# Mutating a minibinder against a ribosomal subunit interface protein

The target was the ribosomal subunit interface protein from Silvanigrellales.

Target sequence: MSIQVAAHGFDLTPALKDACEAETKDKLNSIALYHISTKWTLSIEREDQIAHLIWIDGIFNGNVTVKSSDMYNSIHQCAKKALEQMKKSHEKKQNHHHHKGSKLNFEVPVNEYES

Starting binder sequence: DEFSDAEIAELARIAHRSRRFQRFLDAMAEEVERLAEENGEENNEEPNRLLRRAILAFLRMLRRELRRRGLAHHQ

Here is the predicted structure of the unmutated complex.
């Protein structure tokens, strides 16, 4: 797991760095298919506290920007949105593998995707 | 399609620990942030396409390097 955190226009506090790392570990790492890498960039523009997150999990990737009045809220919402992006990427991988792997040998309808 | 699941797992493990990949991500972050700002929060297609292309290029280069090392080892 690789986590990078940068701040633009202010000094990155240990508390903000820790918040970014915790969100990555608690939300994203547990669902990662491969090895998660993240880059957080925090900035302040007038009244906006802005968090931007890039996530990379193998060949899958995304980016999220959240602006709010509270940097911890922006970080939290960034991680939530990234989690949803990763879940969608996971669904696409399963659908692609399912279509490709079933072509020649058997009927596909083995119930491997029941919960 | 371009990479097998086993290839992705191996390449990601190597890239994840690589300083070269970390520097690549730092450089890409600046450009991705700029594009995201230009396109607004609702339209993330362009920065995501850029990042995806760059990641795939990085993984292709890494795979080529590993295959070259395999050939050199045989010699």
């Amino acid at each position: 797991m690789s986590i990078q955190v940068a701040a633009h226009g202010f000094d990155l506090t240990p508390a903000l760095k820790d918040a970014c790392e915790a969100e990555t570990k608690d939300k994203l790492n547990s669902i990662a298919l491969y090895h998660i890498s993240t880059k957080w960039t925090l900035s302040i523009e007038r009244e906006d506290q802005i968090a931007h997150l890039i996530w990379i999990d193998g060949i899958f990737n995304g980016n999220v920007t959240v602006k709010s009045s509270d940097m911890y809220n922006s970080i939290h919402q960034c991680a939530k949105k990234a989690l949803e992006q990763m879940k969608k990427s996971h669904e696409k991988k399963q659908n692609h593998h399912h279509h490709k792997g079933s072509k020649l040998n058997f009927e596909v309808p083995v119930n491997e995707y029941e919960s | 399609d371009e990479f097998s699941d086993a290839e992705i797992a191996e390449l990601a493990r190597i890239a994840h620990r690589s300083r070269r990949f970390q520097r690549f991500l730092d450089a890409m972050a600046e450009e991705v942030e700029r594009l995201a700002e230009e396109n607004g929060e609702e339209n993330n297609e362009e920065p995501n396409r850029l990042l995806r292309r760059a990641i795939l290029a990085f993984l292709r280069m890494l795979r080529r390097e590993l295959r070259r090392r395999g050939l050199a080892h045989h010699q």

All structures and effects on binding came from computational prediction, and none was measured.

## Phe3Ile, Ile8Val, Leu25Arg and Ile55Met

Predicted affinity with Phe3Ile, Ile8Val, Leu25Arg and Ile55Met was compromised relative to the starting binder, which remained the template, the best design so far. Arg25 in helix 2 gained hydrogen bonds to target Ser2 and Ser37. However, the shorter Val8 in helix 1 lost target Tyr34 and Gly58, Met55 in helix 3 lost target Asn61, and the binder shifted. The lost packing may have outweighed the new bonds.

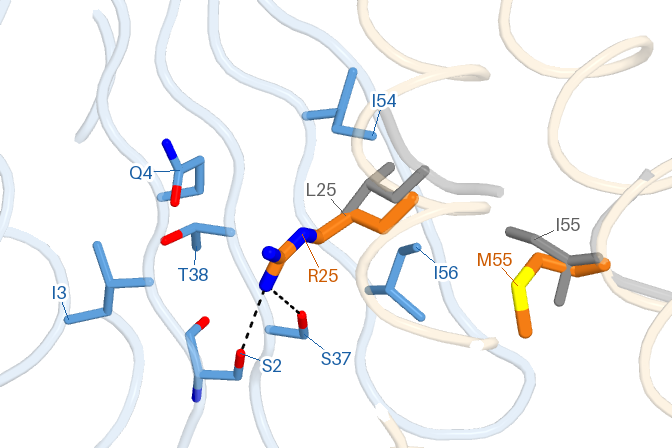
Leu25Arg and Ile55Met near target Ser2, Ser37 and Ile56, with old side chains gray, new ones orange and target residues blue. Here and below, any dashes link polar atoms that lie close in one sampled model; the text goes by what most predictions agree on, which may be fewer bonds.

## Leu56Ile

Scoring Leu56Ile suggested better predicted binding, and this design became the template. Leu56 in binder helix 3 had rested against target Ile59, whereas its β-branched replacement held no lasting contact in this model. The contacts did not explain the gain.

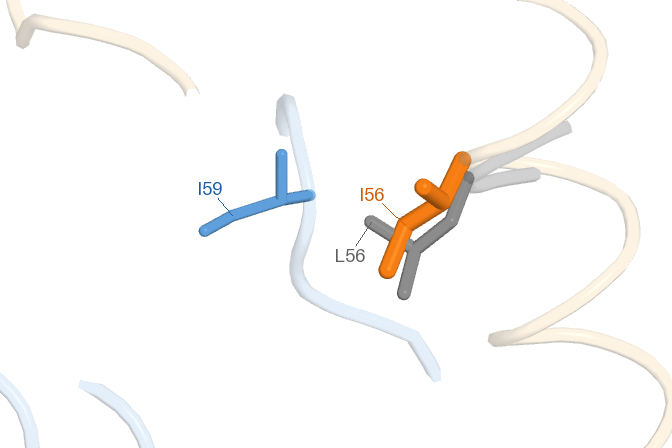
Leu56Ile beside target Ile59.

## Asp5Pro, Ala9Arg, Glu41Val and Pro47Val

The design carrying Asp5Pro, Ala9Arg, Glu41Val and Pro47Val showed reduced predicted binding and was set aside. Asp5 in helix 1 had formed a hydrogen bond to target Tyr34 and a salt bridge to target Lys93, neither of which a proline side chain can make. Arg9 met target Tyr34 as alanine had, and positions 41 and 47 stayed peripheral as the pose changed. Losing the aspartate was a plausible cause, though it was not tested alone.

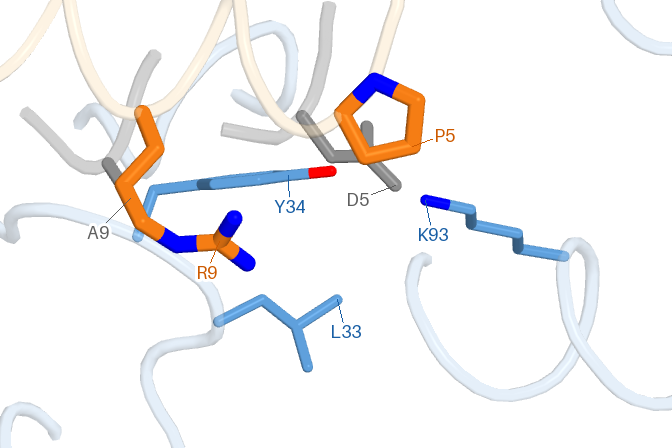
Asp5Pro and Ala9Arg near target Leu33, Tyr34 and Lys93.

## Ala9His, Leu25Met, Ala27Arg and Pro47Tyr

With Ala9His, Leu25Met, Ala27Arg and Pro47Tyr, affinity was estimated to be higher than the template's, and all four mutations were carried forward. Leu25 had lain against target Lys39; in the new pose, Met25 reached target Ser37, Thr38 and Ile56. Its long, flexible side chain may have fitted these strands better. His9 kept the contact with target Tyr34, Arg27 had no stable partner, and Tyr47 only grazed target Asn63.

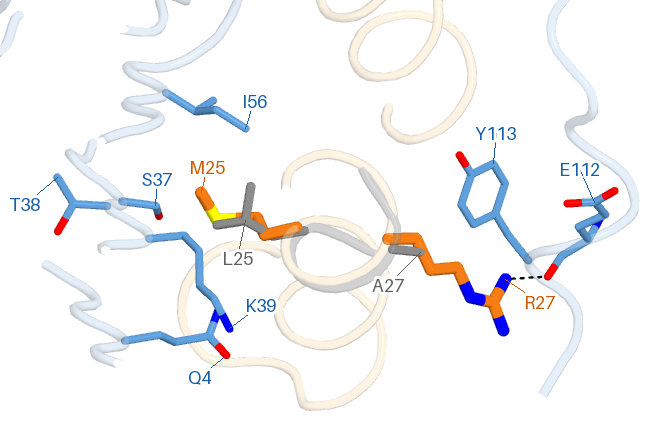
Leu25Met and Ala27Arg near target Ser37, Thr38, Lys39 and Ile56, with the old binder overlaid on the new pose.

## His16Phe and Ala29Val

Given His16Phe and Ala29Val, modelled binding dropped, and the template was kept. His16 in helix 1 had made hydrogen bonds with target Met1 and Ser2. Phe16, whose ring has no polar atoms, instead lay against target His35, Ile36, Ser37 and Ile56, while Val29 in helix 2 met target Lys39. The binder moved, and Met25 lost target Ser37 and Thr38. The added nonpolar contact apparently did not repay these losses.

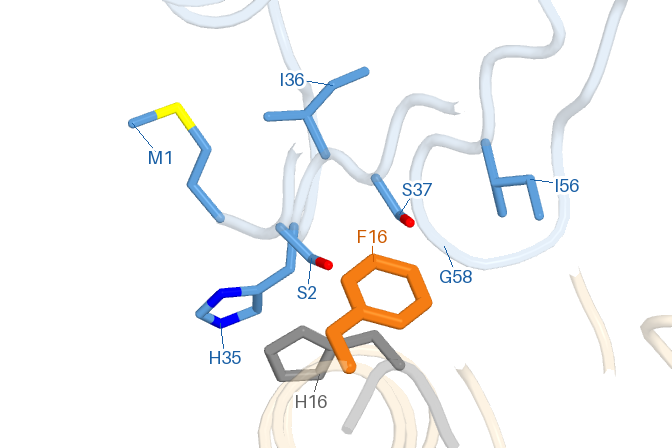
His16Phe among target Met1, Ser2, His35, Ile36 and Ser37.

## Ile14Thr

With Ile14Thr, the complex was predicted to stay about as strong as before, and the mutation was not retained. Neither side chain at this helix 1 position engaged the target steadily, which probably explained the tolerance.

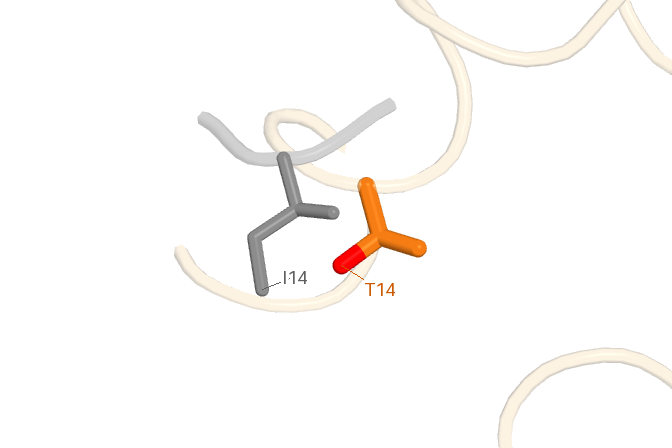
Ile14Thr, with no target residue near enough to draw.

## Ala54Leu

Computed affinity for Ala54Leu was compromised, so alanine stayed. Ala54 in helix 3 had brushed target Val108, but the larger leucine found no regular partner. The binder shifted and its Asn44 lost a hydrogen bond to the backbone of target Asn63, suggesting that the extra bulk disturbed the seating of the helix.

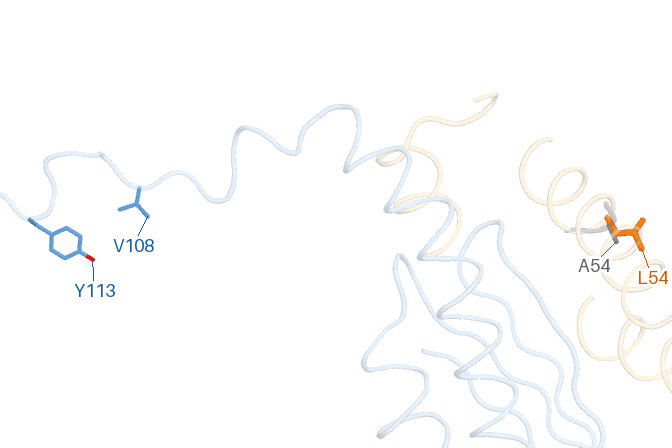
Ala54Leu near target Val108 and Tyr113.

## His9Ala, Met25Leu, Arg27Ala and Ile56Leu

Scoring the reversions His9Ala, Met25Leu, Arg27Ala and Ile56Leu suggested far poorer modelled binding, and none was adopted. Leu25 kept target Ile56 but lost target Ser37 and Thr38, and Ala9 only skimmed target Tyr34 and His35. Binder position 56 contacted target Ile59 with either side chain here. The altered pose also cost Asn44 its hydrogen bonds to target Asn63, so losses on all three helices may have contributed.

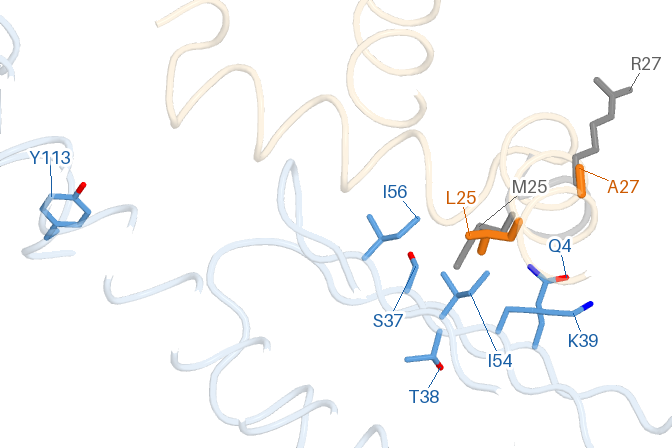
Met25Leu and Arg27Ala near target Ser37, Thr38, Lys39 and Ile56.

## Ile8Glu, Arg23Ala, Arg27Leu and Leu50Glu

The design with Ile8Glu, Arg23Ala, Arg27Leu and Leu50Glu showed greatly reduced predicted binding and was discarded. Glu8 gained a hydrogen bond to target Tyr34 and a salt bridge to target Lys93, but lost target Gly58. The binder moved, and Asp5 lost its own bond to target Tyr34. The other mutated positions had no steady contacts before or after. Placing a charge where isoleucine had packed may have cost more than the new bonds returned.

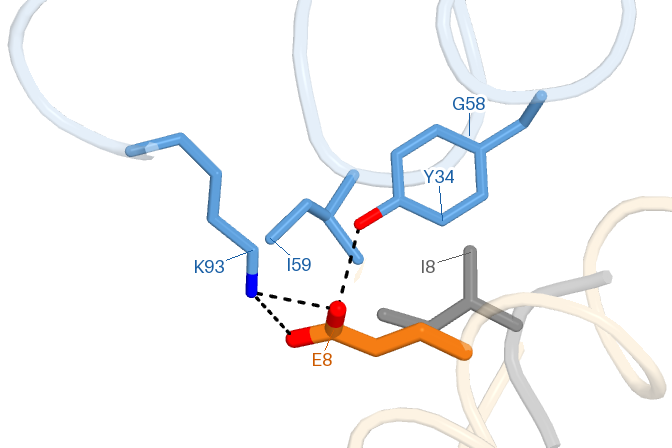
Ile8Glu among target Tyr34, Gly58, Ile59 and Lys93.

## Phe24Tyr

The affinity of the Phe24Tyr design was estimated to be lower than that of the template, which stood. Phe24 in helix 2 had lightly touched target Ile56, while tyrosine made no persistent contact. In the binder's helix 3, Asn44 lost its bonds to target Asn63, and Asn48 lost target Gly62. The added hydroxyl may have unsettled that helix indirectly.

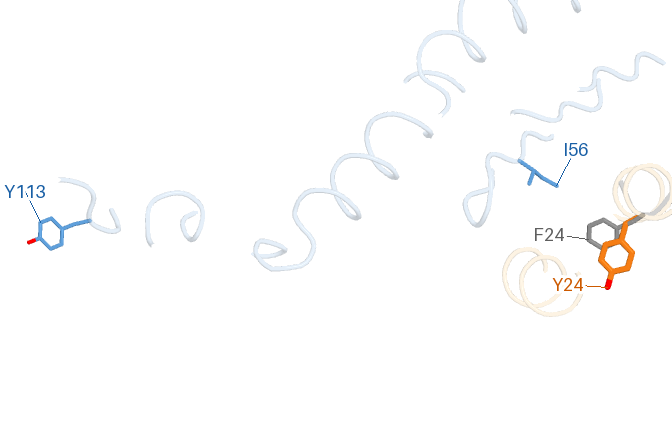
Phe24Tyr near target Ile56 and Tyr113.

## Glu33Asp

Given Glu33Asp, predicted binding dropped sharply, and glutamate was kept. Glu33 in helix 2 had rested against target Thr41 and His52. Aspartate has the same charge but is one methylene shorter, so reach may have mattered, as may its lower helix propensity. The mutant could not be placed reliably on the target, leaving its contacts unknown.

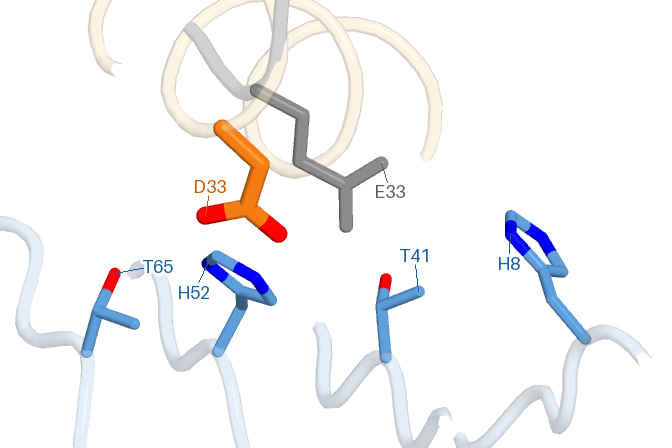
Glu33Asp overlaid on the earlier pose, near target His8, Thr41, His52 and Thr65.

## Met25Leu

Owing to Met25Leu, the modelled complex weakened greatly, and methionine stayed. Leu25 contacted target Lys39 and Ile56 but gave up target Ser37 and Thr38. As the binder shifted, Val32 lost target Asn63 and Arg52 lost a hydrogen bond to the backbone of target Ile59. This single reversion isolated the value of Met25 in the template, and suggested that an unbranched, nonpolar side chain suited these strands.

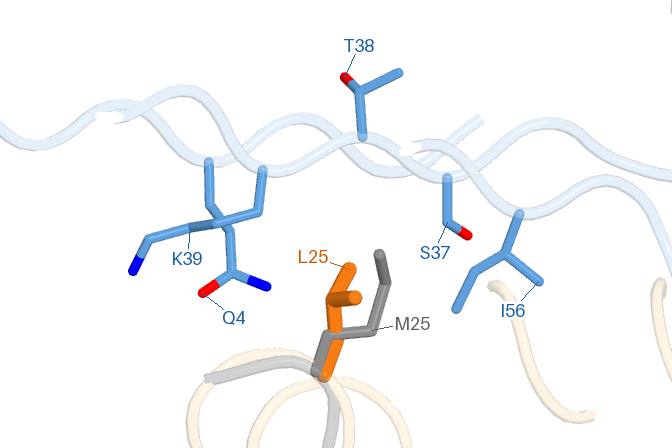
Met25Leu near target Ser37, Thr38, Lys39 and Ile56, with the old binder overlaid on the new pose.

## Ile8Phe and Asn44His

Expected affinity with Ile8Phe and Asn44His was severely compromised, leaving the template unchanged. Ile8 had nestled against target Tyr34, Gly58 and Ile59, and Asn44 had formed hydrogen bonds to target Asn63. A ring may have been too bulky at either site, but no trustworthy pose emerged, and the two effects could not be separated.

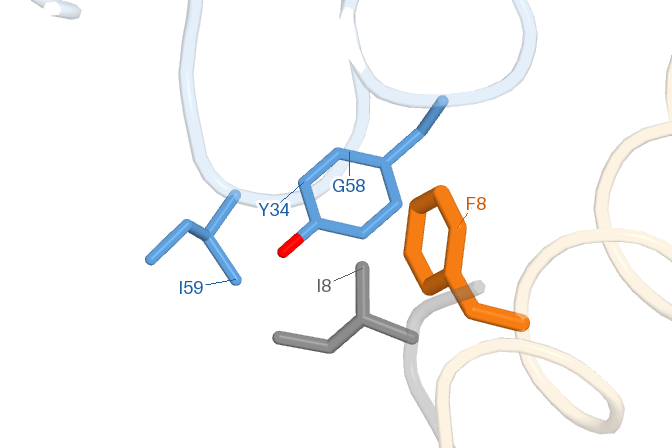
Ile8Phe beside target Tyr34, Gly58 and Ile59.

## His16Gln and Leu50Glu

Scoring His16Gln with Leu50Glu suggested essentially unchanged predicted binding, and the pair was not adopted. Gln16 kept the hydrogen bond to the backbone of target Met1, and its other bonds went to target Ser37 and the backbone of target Ile36. Position 50 in helix 3 had no steady partner either way, but the pose shifted and Asn44 lost its bonds to target Asn63. Gains and losses may have cancelled.

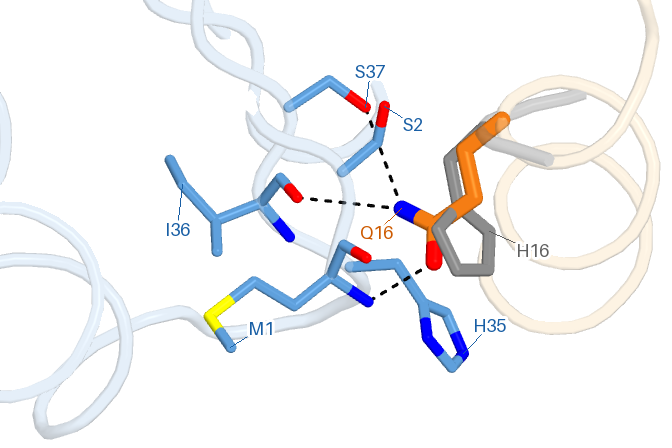
His16Gln among target Met1, Ser2, His35, Ile36 and Ser37.

## Phe21Thr and Met61Val

The design with Phe21Thr and Met61Val showed much weaker predicted binding and was dropped. Phe21 in helix 2 had leaned on target Ile56, and Met61 in helix 3 had grazed target Tyr113. Neither smaller replacement kept a partner, and Asn44 again lost its bonds to target Asn63. Removing hydrophobic bulk may have loosened the interface.

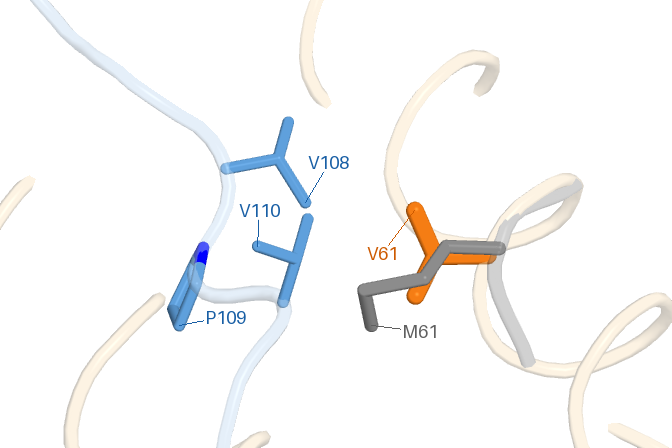
Met61Val near target Val108, Pro109 and Val110, with the old binder overlaid on the new pose.

## Ser4Thr and His16Gln

With Ser4Thr and His16Gln, affinity was estimated to exceed the template's, and both mutations were carried forward. Gln16 again bonded to target Met1, Ile36 and Ser37, this time preserving histidine's packing against target His35, and the binder's Asn44 bonds survived. A flexible amide that both donates and accepts hydrogen bonds seemed well suited to this polar site. Loop position 4 had no lasting target contact with either residue, although an indirect contribution could not be excluded.

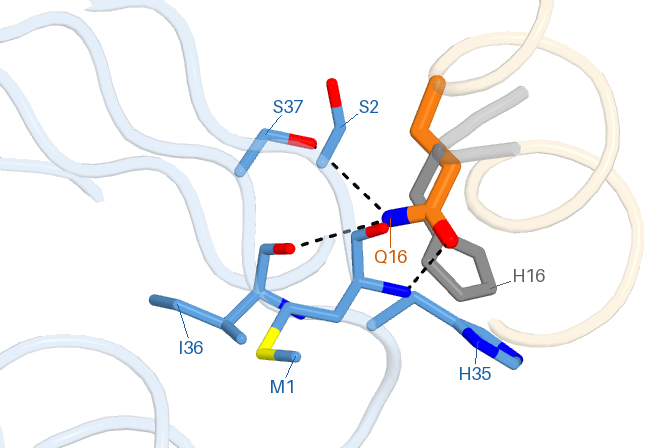
His16Gln beside target Met1, Ser2, His35, Ile36 and Ser37.

## His9Ala, Gln22Glu, Arg52Gln and Met61Arg

Given His9Ala, Gln22Glu, Arg52Gln and Met61Arg, computed binding stayed about level, and the template was kept. Ala9 lacked histidine's hydrogen bonds with target Leu33 and His35, and Arg61 lost target Val110. Glu22 still met target Gln4, while Gln52 gained a hydrogen bond to the backbone of target Ile59, perhaps offsetting the losses.

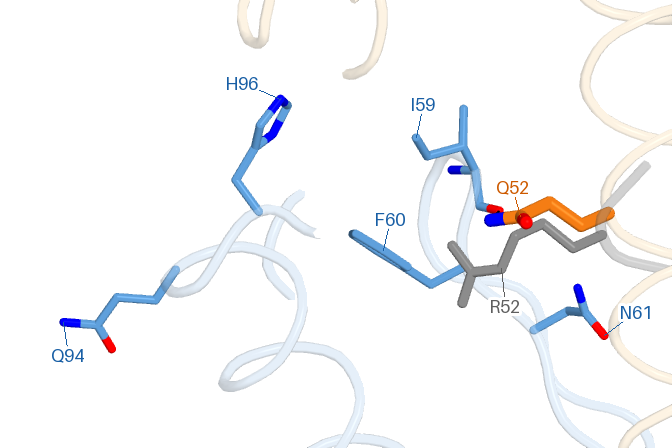
Arg52Gln near target Ile59, Phe60 and Asn61.

## The final design and what the predictions favored

The best design carried Ser4Thr, Ala9His, His16Gln, Leu25Met, Ala27Arg, Pro47Tyr and Leu56Ile. It was predicted to bind far better than the starting binder, with a confidently modelled interface.

Final binder sequence: DEFTDAEIHELARIAQRSRRFQRFMDRMAEEVERLAEENGEENNEEYNRLLRRAIIAFLRMLRRELRRRGLAHHQ

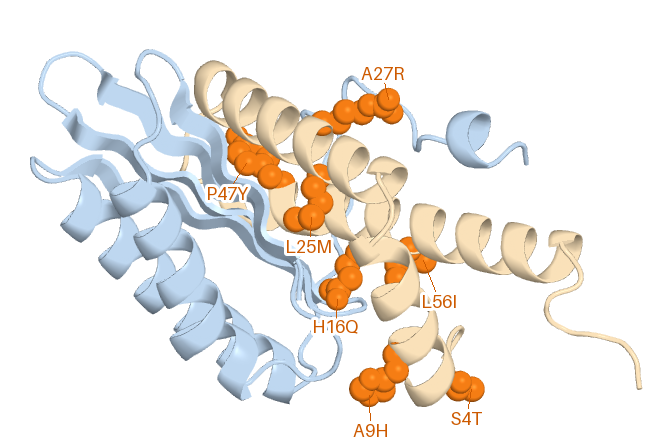
The final complex, with the target pale blue, the binder pale orange and mutated side chains as orange spheres.

On binder helix 1, the predictions favored Asp5 and a medium-sized aliphatic Ile8 against target Tyr34, and a hydrogen-bonding amide at position 16. On helix 2, they favored hydrophobic Phe21 and Phe24, a flexible, nonpolar Met25 across the target's strands, and the longer acid at position 33. On helix 3, they favored Asn44 and Asn48 bonding to target Asn63, a small Ala54, and isoleucine at position 56. Single mutations argued against binder Tyr24, Leu25, Asp33 and Leu54. Less certainly, combined mutations argued against charge or a ring at position 8, a nonpolar ring at 16, and a small residue at 21.